# Side-chain swaps in a minibinder for a bacterial ABM domain-containing protein

Target, an ABM domain-containing protein: MFARFYKFYITSEYFDDLLKFFDEKAKPLIESVDGHLGIHSVRTSETECIMVSFYTNKDAAEAASEKAAVIFVEMGKWMSAPPEVMGEGEVLRSLNLGH

Starting minibinder: EEEEEEEEEEEEEEEELIKIILKLLKTSLKRAKSIEEMFAYVKFIAKFMGVDPDRIDEIVKLAKKNDPSKDEIIEILINVLARLLLKRLKKKKQ

Predicted starting complex, target first:
């Protein structure tokens, strides 16, 4: 399993609009990507969000990059600065407590 | 036959995605507050598309010799990225 971590800079007034975009447009596109295992989005401050995406392997993450890029450029209307890749790599442990 | 048809559909789909990405990126670049933000955004997208960001820096450096306007810089960035992405797409074909 492979993961990518992103940092997004969001204008605070547009956070609800961004979440609506995710639910209506980004989520269906993500669900169409072979080997995508899911996303967690975490609000870390009024203007910052960290997102992690999971893939079956590195090749699946690379194959999904074009569709991911569409989502990232559409998000630009709500961002106050360009996004950053914080890191990526093999998932060494995954513990799901099923809540 | 079936394999060839599927491969052709994937290539057309990738080319259409590239066109969509470039169009949306151009709109985002028009909203950028500085040249540095424009470069950061283009390099971020280039990374995901498998394009060496340093290639973008080289071409933009040459273009800056003409003291371009913001709109001219945006067109240069979009055209450079488009050329590099389409070249990469052709290499996958080979």
């Amino acid at each position: 399993m492979f993961a990518r971590f992103y940092k997004f800079y969001i204008t605070s007034e547009y956070f609800d609009d961004l979440l609506k975009f995710f639910d209506e447009k980004a989520k269906p596109l993500i669900e169409s990507v072979d080997g995508h295992l899911g996303i967690h989005s975490v609000r870390t401050s009024e203007t910052e969000c960290i997102m992690v995406s999971f893939y079956t392997n590195k090749d699946a993450a690379e194959a999904a990059s074009e569709k991911a890029a569409v989502i990232f450029v559409e998000m630009g209307k709500w961002m106050s600065a360009p996004p950053e890749v914080m890191g990526e790599g093999e998932v060494l442990r995954s513990l799901n407590l099923g809540h | 036959e079936e394999e060839e048809e599927e491969e052709e559909e994937e290539e057309e789909e990738e080319e259409e995605l590239i066109k969509i990405i470039l169009k949306l990126l151009k709109t985002s670049l028009k909203r950028a507050k500085s040249i540095e933000e424009m470069f950061a955004y283009v390099k971020f997208i280039a990374k995901f598309m498998g394009v060496d960001p340093d290639r973008i820096d080289e071409i933009v450096k040459l273009a800056k010799k003409n003291d371009p306007s913001k709109d001219e810089i945006i067109e240069i960035l979009i055209n450079v990225l488009a050329r590099l992405l389409l070249k990469r797409l052709k290499k996958k074909k080979q």

All structures and outcomes here come from prediction, not from measurement.

## 1. L25->F/F48->S

The prediction flags L25->F/F48->S as probably looser than the starting design, our first reference. In the reference, binder L25 touches target V73, and binder F48 lies against target R4, Y6, F72 and V85. The mutant cannot be placed reliably. Losing that ring is a plausible cause, though the bulkier F25 may contribute.

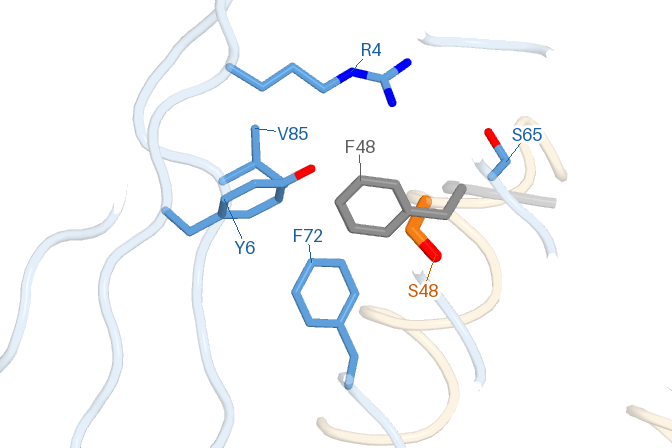
F48->S near target R4, Y6, S65, F72 and V85, with the old side chain gray, the new one orange and target residues blue. In every panel, a dashed line is a polar contact in that particular model; only those that persist from model to model count as bonds in the text.

## 2. L24->V/I45->W

One would expect L24->V/I45->W to bind about as tightly as the reference. Both original residues touch target V73, and L24 also reaches E74. The mutant's placement is uncertain, so the tie says little about whether tryptophan fits. Neither swap is kept.

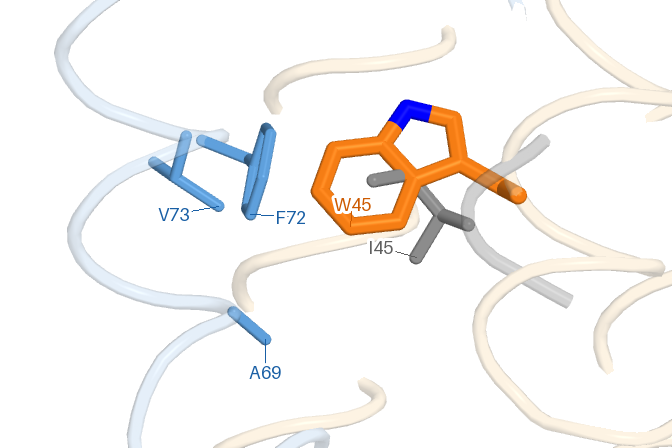
I45->W near target A69, F72 and V73.

## 3. S28->L

With S28->L, the predicted hold on the target tightens. In the binder's first helix, serine's hydrogen bond to the backbone of target V73 gives way to leucine resting against G76. Glycine has no side chain, so it probably leaves room for a nonpolar neighbor to settle against the target helix. This mutant becomes the reference.

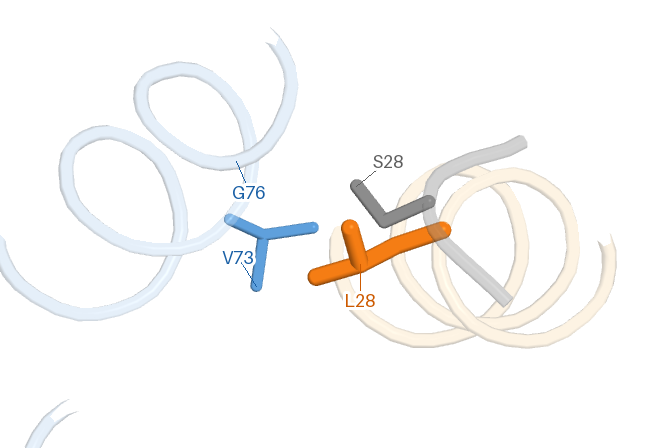
S28->L beside target V73 and G76.

## 4. L28->A/Y41->Q

The L28->A/Y41->Q mutant shows much poorer predicted binding. In the reference, L28 covers target G76, while Y41, on the binder's second helix, meets the target's loop prolines P82 and P83. No dependable pose emerges for the mutant. Both swaps remove nonpolar surface, and either could be responsible.

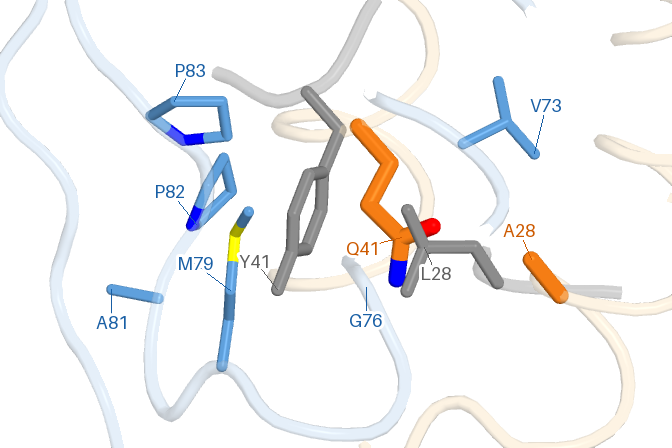
L28->A/Y41->Q near target V73, G76, P82 and P83.

## 5. Y41->W/K92->R

After Y41->W/K92->R, the binder is predicted to bind tighter. Tryptophan keeps both target prolines and adds G76 and M79, its larger ring spanning helix and loop. On the binder's fourth helix, K92 only grazed target E62 and E66, whereas arginine forms a salt bridge with E66. Either could account for the gain, and both enter the reference.

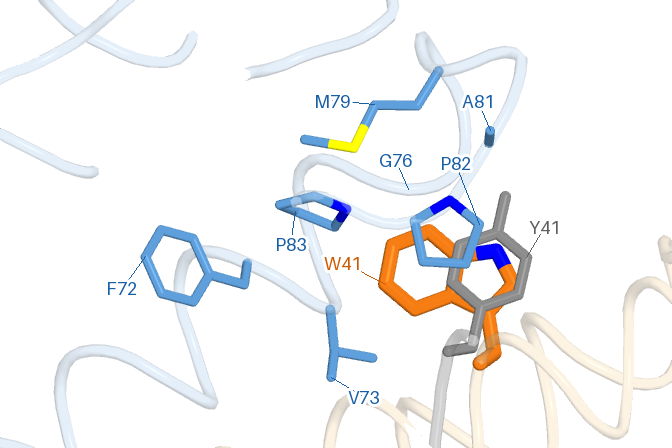
Y41->W among target G76, M79, P82 and P83.

## 6. L28->Y

The prediction flags L28->Y as probably looser than the reference. Tyrosine retains leucine's contacts with target V73 and G76 and adds hydrogen bonds to the backbone of V73 and K77. However, binder R31 leaves target K77, and binder W41 loses M79. The larger ring may disturb its neighbors by more than the new bonds repay, and leucine stays.

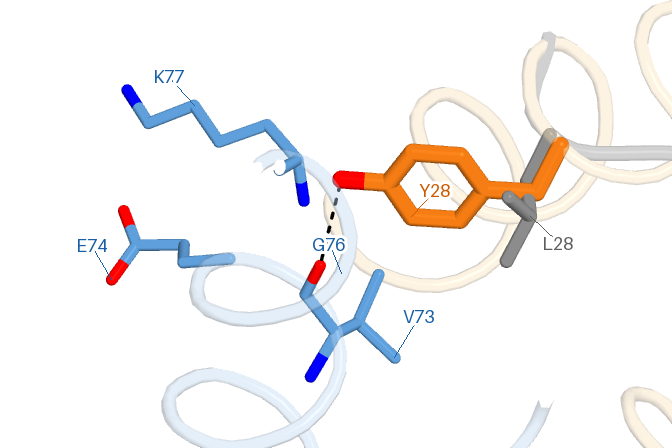
L28->Y near target V73, G76 and K77, with the old binder laid onto the new pose.

## 7. L17->F/I20->Y

One would expect L17->F/I20->Y to bind more weakly. Binder position 17 shifts from target E66 to V70, while position 20 gives up V70 for a hydrogen bond to E74. Binder I21 also loses target E66 and A69. Two added rings may keep the helices from nestling together, so the aliphatic pair remains.

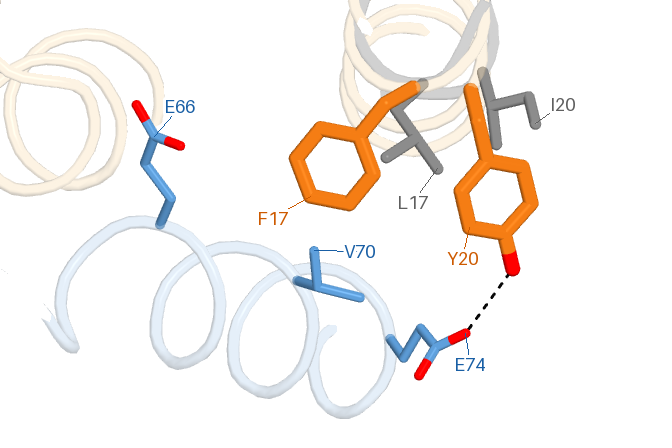
L17->F/I20->Y near target E66, V70 and E74, with the old binder laid onto the new pose.

## 8. I21->L/A40->G

I21->L/A40->G tightens the predicted hold. Leucine keeps target A69 and V70 but trades E66 for V73, giving it wholly nonpolar partners, while binder I18 picks up E66. Glycine hardly reaches target P82, which alanine touched. Leucine's fit is an appealing explanation, but the swaps are not tested apart. Both are carried forward.

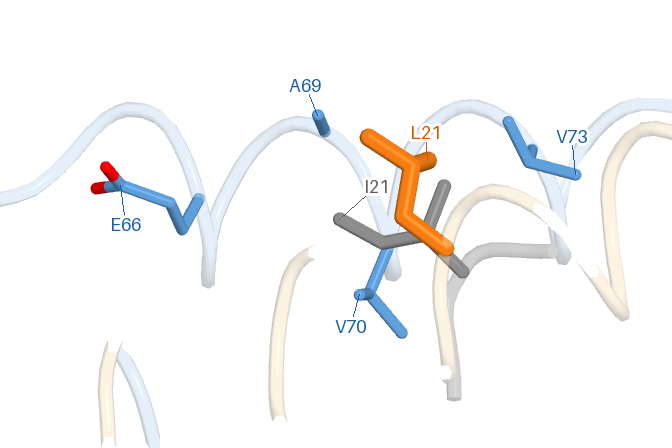
I21->L against target E66, A69, V70 and V73.

## 9. W41->M/I45->S

The W41->M/I45->S mutant shows far poorer predicted binding. The reference's W41 touches target F72, V73, G76, M79, P82 and P83, and its I45 adds to the cover over V73. The mutant has no trustworthy placement. Replacing a broad ring with a flexible chain, and isoleucine with a small polar residue, presumably hollows out the interface.

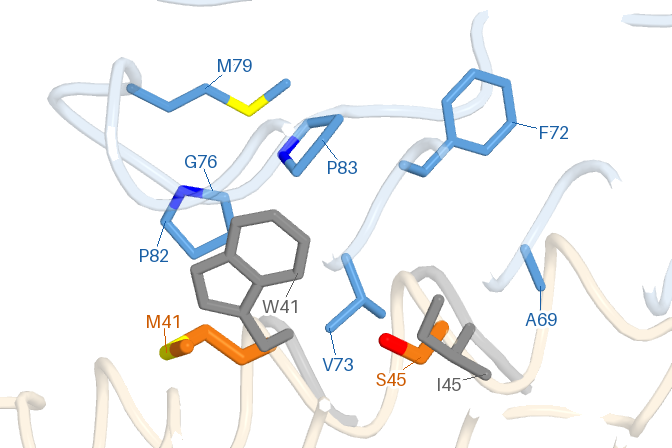
W41->M/I45->S near target F72, V73, M79 and P82, with the mutant laid onto the earlier design's pose.

## 10. L21->N/R31->D

After L21->N/R31->D, the binder is expected to bind much more loosely. Asparagine hydrogen-bonds to the backbone of target E66 and V70 and still touches A69 and V70, but loses V73. Aspartate does not maintain arginine's contact with target K77, despite its complementary charge. Burying an amide costs it its bonds to water, which may explain part of the drop.

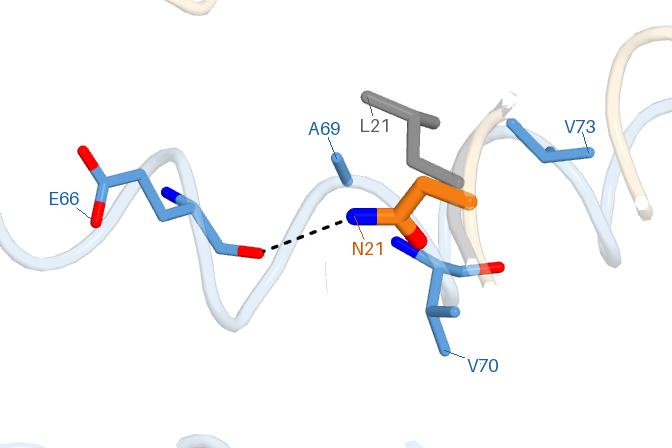
L21->N against target E66, A69, V70 and V73.

## 11. F48->K/R88->Y

The prediction flags F48->K/R88->Y as probably looser. Binder F48 sits between the target's strand residues R4 and Y6 and its helix residues S65, A68, A69 and F72. Lysine keeps Y6 and F72, even hydrogen-bonding to Y6, but loses both alanines and brings positive charge near R4. Binder Y88 also forfeits arginine's salt bridge with target E62, so both swaps carry plausible costs.

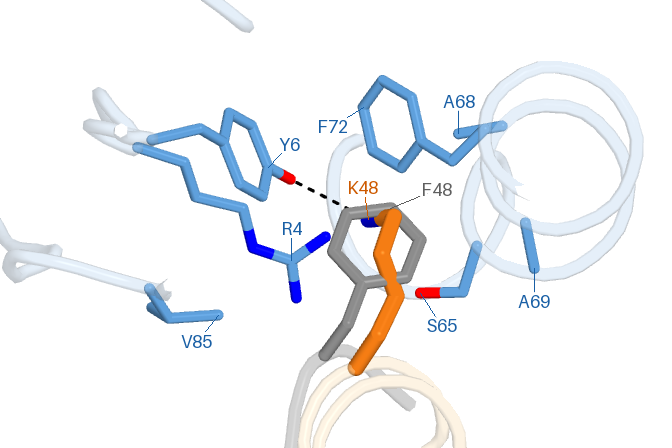
F48->K among target R4, Y6, A68, A69 and F72.

## 12. L24->H/K47->G

One would expect L24->H/K47->G to bind more weakly. Histidine rests against target E74, where leucine only brushed V70, V73 and E74. Glycine loses lysine's contact with target V85, and binder F44 loses E84. Glycine might also loosen the second helix, although the reference already accommodates one at position 40.

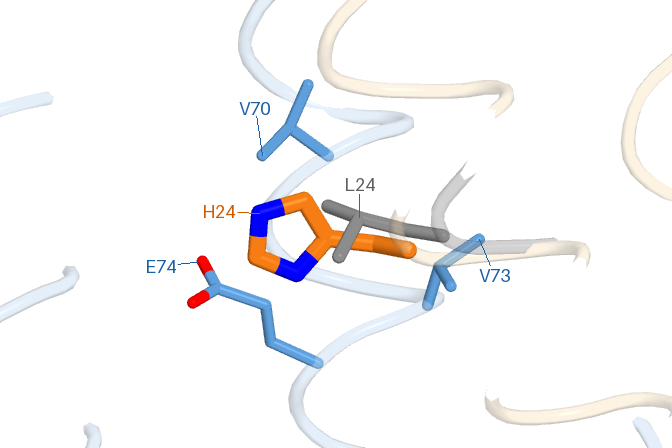
L24->H near target V70, V73 and E74.

## 13. F44->V/R88->H

With F44->V/R88->H, the predicted hold loosens. Phenylalanine bridges target F72 and the stretch from P83 to V85, whereas valine reaches only P83. Histidine loses the salt bridge to target E62. Both mutants that replace R88 fare worse, but each also removes a phenylalanine, leaving the bridge's own value unknown.

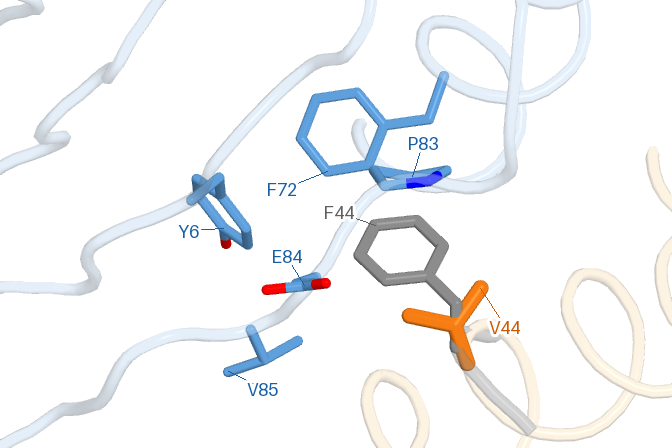
F44->V near target F72, P83, E84 and V85.

## 14. E13->D/K47->E

The E13->D/K47->E mutant shows better predicted binding. Binder position 13 makes no lasting target contact in either form, and glutamate at 47 touches target V85 just as lysine did. Binder I20 gains target V70, but the contacts offer no clear explanation. Both swaps join the reference.

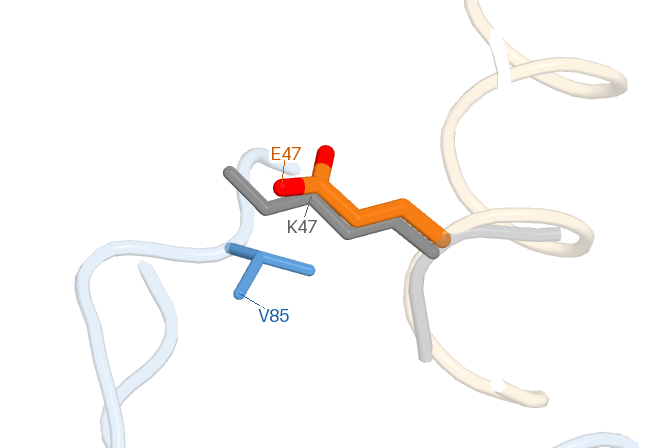
K47->E beside target V85.

## 15. M49->E

After M49->E, the binder is predicted to bind more loosely. Glutamate keeps methionine's contacts with target S65 and E66 and adds a hydrogen bond to S65, but places negative charge beside E66. Repulsion probably outweighs both that bond and a new salt bridge from binder R88 to E66.

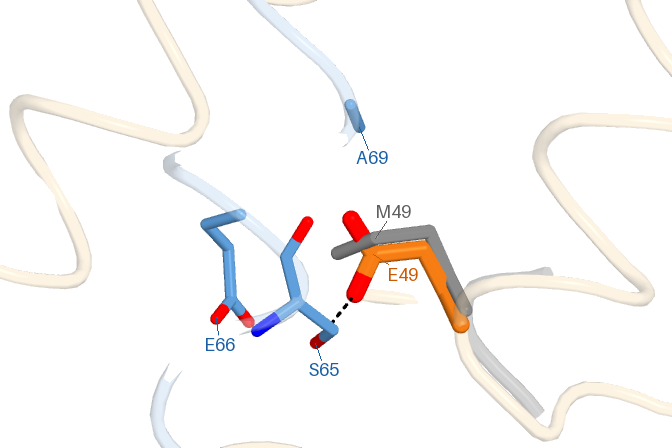
M49->E near target S65, E66 and A69.

## 16. T27->E/M49->E

The prediction flags T27->E/M49->E as probably looser. Binder position 27 has no persistent target contact before or after, while E49 again sits close to target E66. Since M49->E is unfavorable alone, it is the likelier cause here, and the reference stands.

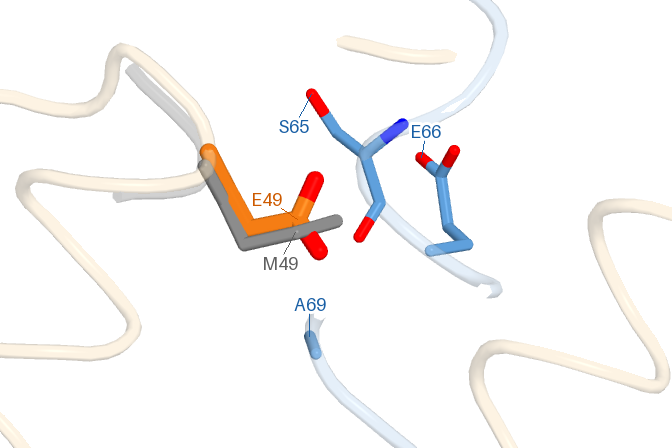
M49->E, as part of the double mutant, near target S65, E66 and A69.

## What this target wants

The best design is mutant 14, carrying E13->D/I21->L/S28->L/A40->G/Y41->W/K47->E/K92->R. It is predicted to bind far better than the start, with a confidently modelled interface.

Final minibinder: EEEEEEEEEEEEDEEELIKILLKLLKTLLKRAKSIEEMFGWVKFIAEFMGVDPDRIDEIVKLAKKNDPSKDEIIEILINVLARLLLKRLKKRKQ

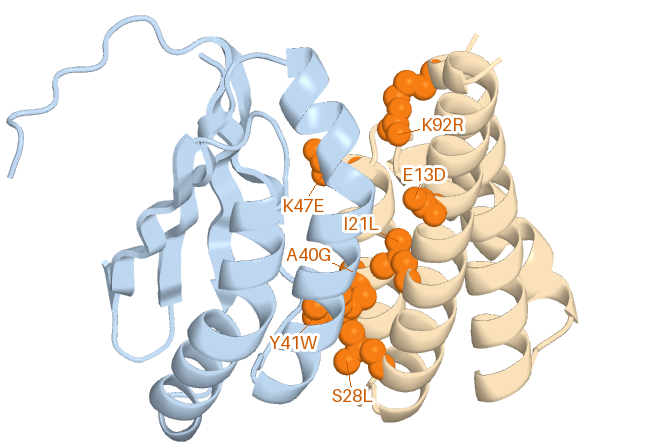
The final complex, with the target pale blue, the binder pale orange and side chains that differ from the start as orange spheres.

The predictions favor aliphatic side chains along the target's helix: binder L21 over A69, V70 and V73, L25 and I45 against V73, and L28 over G76. On the binder's second helix they favor large aromatics, with W41 reaching the target's proline loop, F44 spanning F72 to V85, and F48 lying between helix and strand. Near target E66, they favor uncharged methionine at binder position 49 and are consistent with arginine at 92. Only the preferences at 28 and 49 rest on single swaps; the others are inferred from pairs and contacts.

The predictions discourage shrinking the three aromatics, making 21 or 45 polar, adding rings at 17 and 20 together or tyrosine at 28, and placing glutamate at 49. Here, extra hydrogen bonds repeatedly fail to make up for disturbed nonpolar contact or nearby like charges.